# Designing a minibinder against a DUF5318 protein

The target is a DUF5318 domain-containing protein from Ferrimicrobium, and the sequence used may cover just one domain. Its binding site spans strands rich in aromatic and aliphatic side chains, together with helices and loops that carry both charged and nonpolar residues.

Target sequence: MGEADPRRSRHSSFDGPALDLRLLRARVLGDLRRGNLTPVDVCDADRRLLDAATSFGIALRDACPVCDEAALRHVAYGFGKGLPASGQVVGGLLNDSSMLEVTDLSMCIVEVCTACRWNFLIERRFRR

The binder has 64 residues and meets this site mainly through its first two helices.

Starting sequence: MNFLSEEELISFYKELQKLAEITGGKMVILKFLEEFLNYIKGRYPELYKEAKKAYEELEKEINQ

All structures and outcomes here are computed rather than measured, so real binding may differ. Each design is made from the running best and compared with it.

## 1. Positions 3 and 19

Mutating binder phenylalanine 3 to tyrosine and leucine 19 to arginine greatly reduces predicted binding. Phe3 has no stable partner, whereas Leu19, on the first helix, rests against target Tyr77, Phe79, Cys108 and Leu121. The variant cannot be placed reliably, but forcing a charge into this nonpolar patch is the likelier cause.

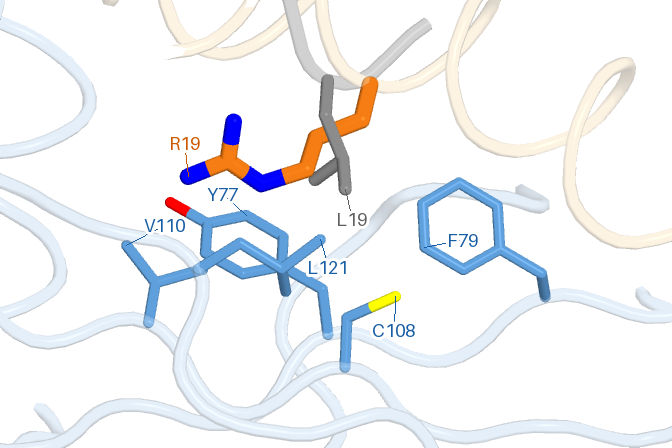
Leucine 19 to arginine beside target Tyr77, Phe79 and Leu121, with the old side chain gray, the new one orange and target residues blue. In every panel, a dashed line is a polar contact in that particular model; only those that persist from model to model count as bonds in the text.

## 2. Positions 22 and 24

Changing binder isoleucine 22 to asparagine and glycine 24 to tyrosine is predicted to be severely damaging. Ile22 lies against target Arg48 and Tyr77, while Gly24, between the helices, grazes target Asp44 and Asp46. No dependable bound arrangement emerges. Lost nonpolar contact or a crowded turn could be responsible.

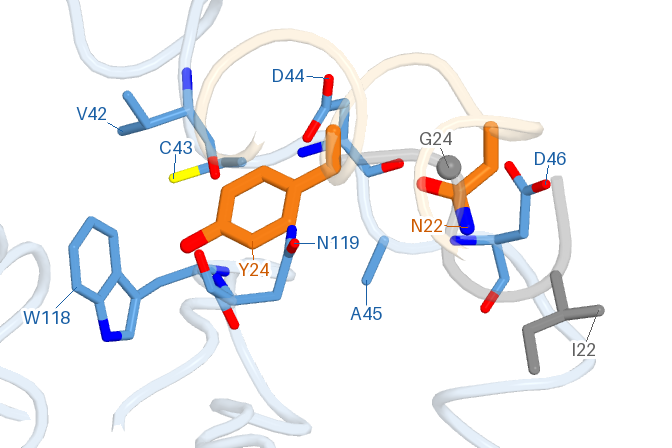
Isoleucine 22 to asparagine and glycine 24 to tyrosine, overlaid on the earlier pose near target Asp44 and Asp46.

## 3. Positions 4 and 28

With binder leucine 4 mutated to glutamate and valine 28 to threonine, the modelled interaction gets stronger. Threonine resembles valine in shape and keeps the contact with target Phe120, while adding a hydrogen bond to the backbone of target Asn119. Loop residue 4 largely releases target Pro17, and binder Glu8 gains a salt bridge to target Arg124. The hydrogen bond plausibly helps, though neither mutation is tested alone. Both carry forward.

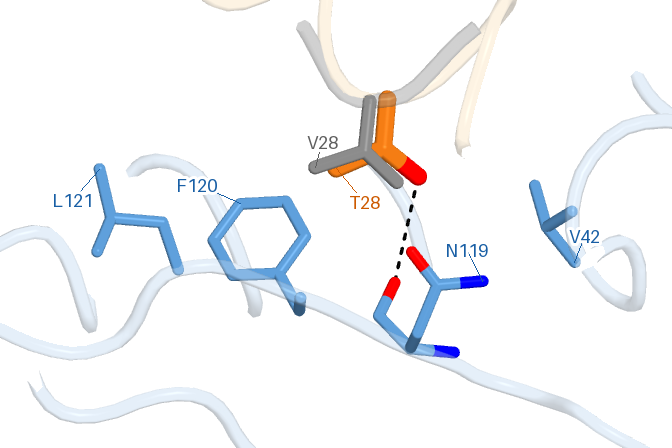
Valine 28 to threonine beside target Asn119 and Phe120.

## 4. Positions 24 and 28

Mutating binder glycine 24 to serine and threonine 28 to asparagine reduces predicted binding. Ser24 adds hydrogen bonds to the target backbone at Asp44 and Asp46, and Asn28 keeps threonine's partners. However, binder Thr23 and Met27 lose target Val110 and Val42, respectively. The extra hydrogen bonds may not repay the looser packing.

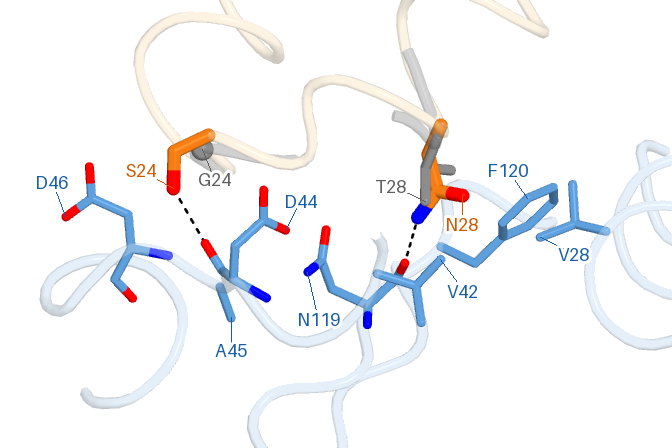
Glycine 24 to serine and threonine 28 to asparagine near target Asp44, Asp46 and Asn119.

## 5. Positions 22 and 28

Binder isoleucine 22 goes to tyrosine and threonine 28 to valine, and the modelled interaction weakens. Tyr22 meets target Tyr77 and Gly87, as isoleucine does. Val28 lacks a hydroxyl and loses the bond to target Asn119, and some contacts elsewhere disappear too. This fits a preference for Thr28 without proving it.

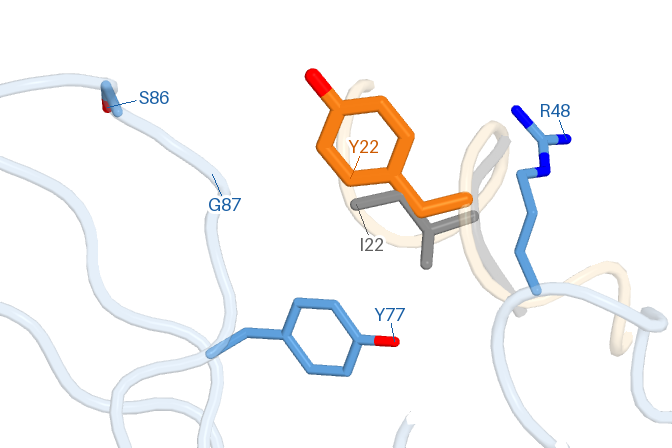
Isoleucine 22 to tyrosine beside target Tyr77 and Gly87.

## 6. Positions 8 and 22

Changing binder glutamate 8 to aspartate and isoleucine 22 to glutamine is predicted to be advantageous. On the first helix, the shorter Asp8 retains the salt bridge to target Arg124, while Gln22 touches target Tyr77 but leaves Gly87. These contacts do not explain the gain. Both mutations join the running best.

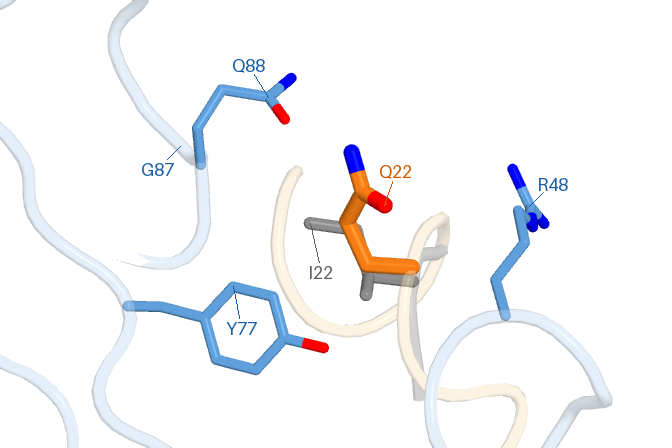
Isoleucine 22 to glutamine near target Arg48, Tyr77 and Gly87.

## 7. Positions 2 and 35

When binder asparagine 2 changes to valine and glutamate 35 to arginine, predicted binding falls sharply. Position 2 only brushes the target either way. Glu35, on the second helix, forms a salt bridge with target Arg27, and arginine puts a like charge there instead. Repulsion probably accounts for much of the loss.

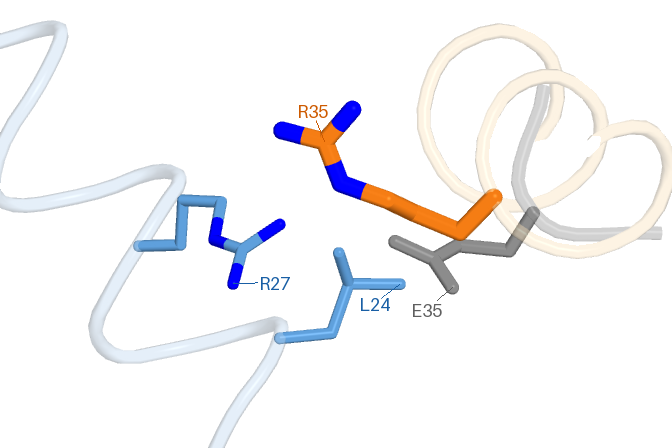
Glutamate 35 to arginine beside target Leu24 and Arg27.

## 8. Position 32

Mutating binder phenylalanine 32 to isoleucine improves predicted binding. In the running best, Phe32 reaches only target Leu21, whereas Ile32 also engages target Leu24, Phe120 and Leu121. Phenylalanine has those partners in the starting design, so the smaller, branched side chain may simply settle among them more readily. Ile32 is kept.

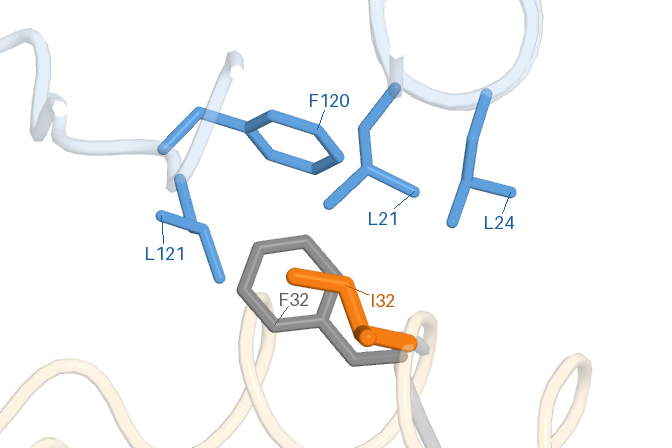
Phenylalanine 32 to isoleucine among target Leu21, Leu24, Phe120 and Leu121.

## 9. Position 26

Changing binder lysine 26 to glutamate weakens the modelled interaction. Both residues, at the start of the second helix, hydrogen-bond through their backbone to target Asp44. The new negative charge may be unwelcome beside that acidic loop. Binder Lys31 also loses contact with target Leu37.

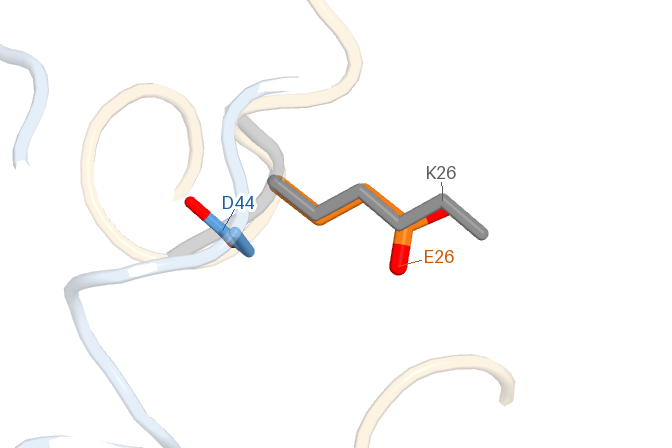
Lysine 26 to glutamate beside target Asp44.

## 10. Positions 16 and 26

Together, binder leucine 16 to phenylalanine and lysine 26 to aspartate are predicted to be highly damaging. The variant's placement is too uncertain to read new contacts. An acid again replaces the lysine beside target Asp44, but Leu16 only skims target Leu121, and a bulky ring there might also disturb the binder's own packing.

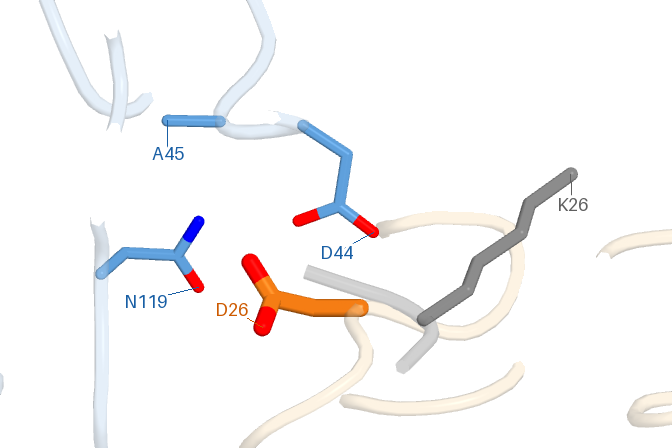
Lysine 26 to aspartate, superimposed on the earlier pose near target Asp44, Ala45 and Asn119.

## 11. Positions 18 and 19

With binder lysine 18 changed to glutamate and leucine 19 to arginine, the modelled interaction becomes far weaker. Position 18 stays against target Phe79. Arg19 gives up target Tyr77, Phe79, Cys108 and Leu121 for Val110. Designs 1 and 11 share this arginine, which suggests that the patch needs a nonpolar partner.

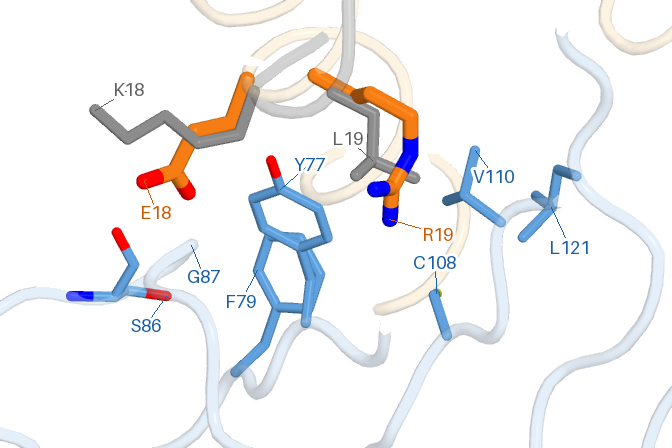
Lysine 18 to glutamate and leucine 19 to arginine near target Tyr77, Phe79 and Val110.

## 12. Positions 23 and 26

Mutating binder threonine 23 to isoleucine and lysine 26 to methionine leaves predicted binding essentially unchanged. Ile23, branched like threonine, preserves the backbone hydrogen bond with target Asp46 and the packing against target Leu49 and Tyr77. Met26 keeps the backbone bond to target Asp44, so a positive charge there seems dispensable. Neither mutation is retained.

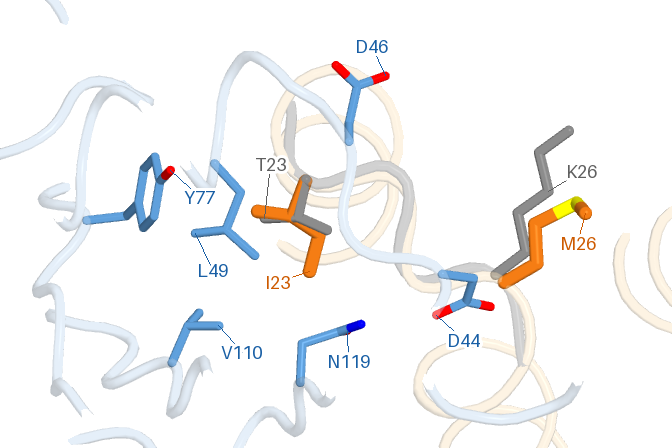
Threonine 23 to isoleucine and lysine 26 to methionine near target Asp44, Asp46 and Leu49.

## 13. Positions 4 and 18

Binder glutamate 4 to phenylalanine and lysine 18 to glutamine are predicted to be tolerated, with little net effect. Position 4 trades a salt bridge with target Arg128 for contact with target Pro17, perhaps an even exchange. Gln18 still leans on target Phe79. The running best stays as it is.

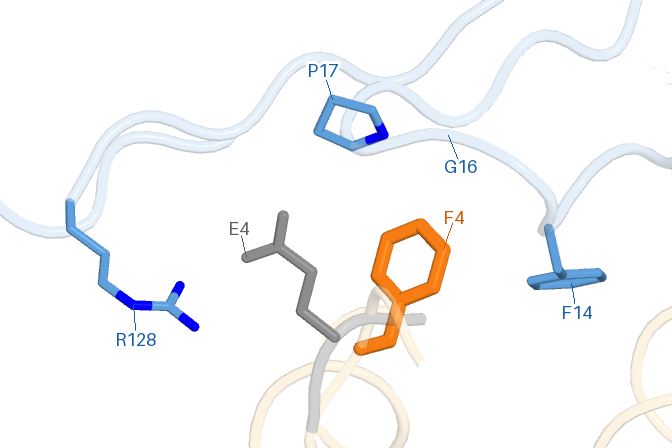
Glutamate 4 to phenylalanine near target Pro17 and Arg128.

## 14. Positions 22 and 31

Changing binder glutamine 22 to isoleucine and lysine 31 to isoleucine strengthens the modelled interaction. Position 22 gives up a hydrogen bond to the backbone of target Gly87, but still touches that residue and adds target Tyr77. Position 31 keeps target Val28 and swaps Leu37 for Leu24. Better nonpolar packing is a reasonable explanation, although the credit cannot be divided. Both mutations carry forward.

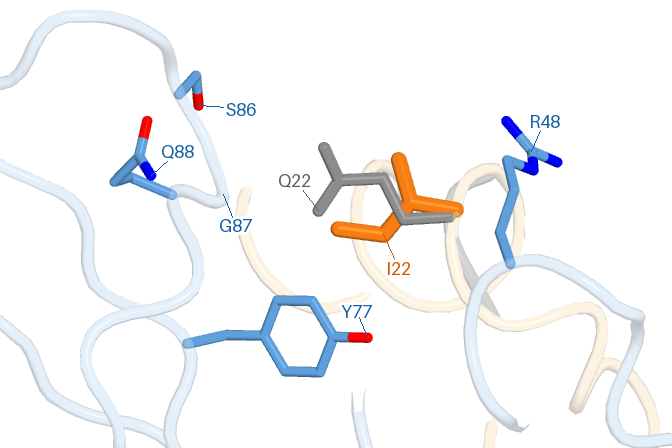
Glutamine 22 to isoleucine beside target Tyr77 and Gly87.

## 15. Positions 12 and 23

Binder phenylalanine 12 goes to glutamine and threonine 23 to phenylalanine, and predicted binding is greatly reduced. Gln12 loses the contact with the target's Leu19. Phe23 keeps its backbone bond but shifts from target Tyr77 to Val110. Binder Met27 and Thr28 also lose hydrogen bonds, so the large ring may be displacing its neighbours.

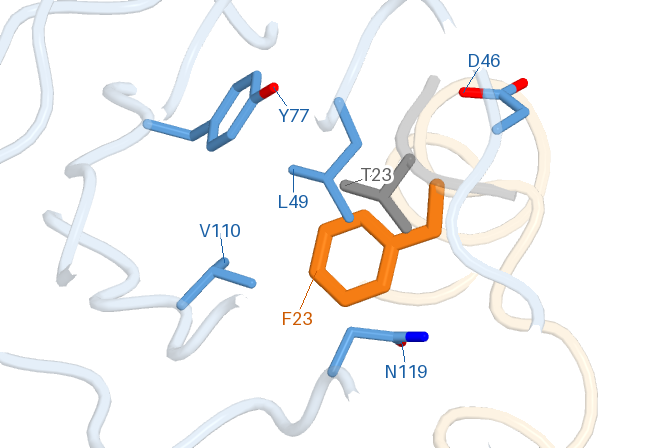
Threonine 23 to phenylalanine among target Leu49, Tyr77 and Val110.

## 16. Positions 1 and 8

Mutating binder methionine 1 to phenylalanine and aspartate 8 to glutamate is predicted to be damaging. Phe1 keeps target Leu19 and adds Leu21, while Glu8 still pairs with target Arg124. The contacts offer no clear cause, though this result and design 6 both fit a preference for Asp8.

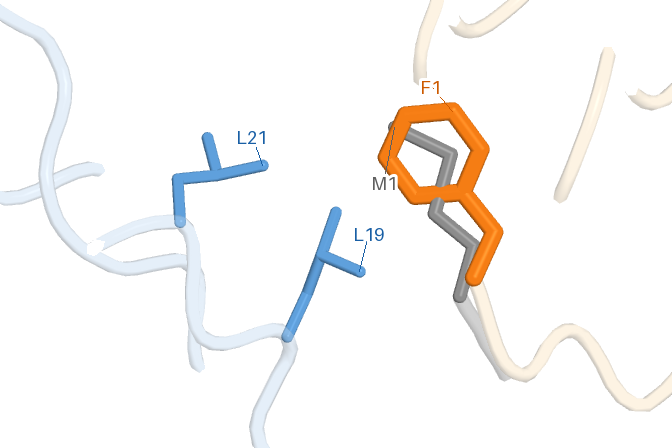
Methionine 1 to phenylalanine beside target Leu19 and Leu21.

## The overall best and what the target wants

Design 14 ranks highest, with predicted binding far better than that of the start. It differs from the start by Glu4, Asp8, Thr28, Ile31 and Ile32.

Final sequence: MNFESEEDLISFYKELQKLAEITGGKMTILIILEEFLNYIKGRYPELYKEAKKAYEELEKEINQ

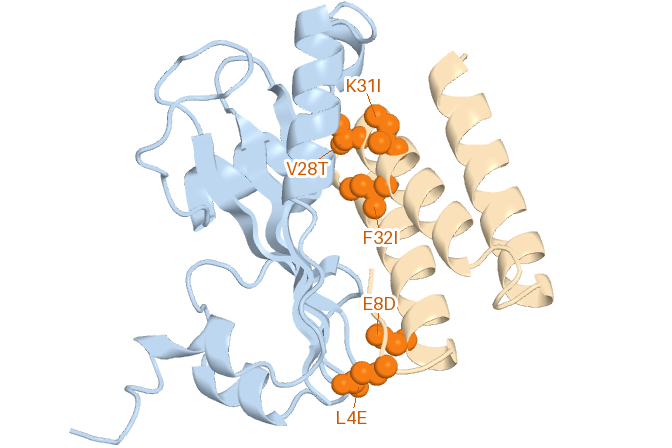
The final complex, with the target pale blue, the binder pale orange and side chains that differ from the start as orange spheres.

The predictions favor a nonpolar core at the interface. On the binder's first helix, Leu19 covers the patch around target Tyr77 and Phe79, flanked by Phe12 and Ile22. On the second, Ile31 meets target Leu24 and Val28, while Ile32 reaches target Leu21, Leu24, Phe120 and Leu121. Only Ile32 shows its benefit as a single mutation.

Around this core, the predictions favor compact, branched side chains at binder positions 23 and 28, with a hydroxyl at 28 to bond with target Asn119. The binder's backbone at positions 23 and 26 holds the target's acidic loop. Binder acids complement target arginines: Asp8 and Glu15 pair with Arg124, and Glu35 with Arg27.

The modelled results argue against arginine at binder position 19 or 35 and an acid at 26. More tentatively, since the evidence comes from paired mutations, they also disfavor replacing Gly24 or placing a bulky ring at position 23.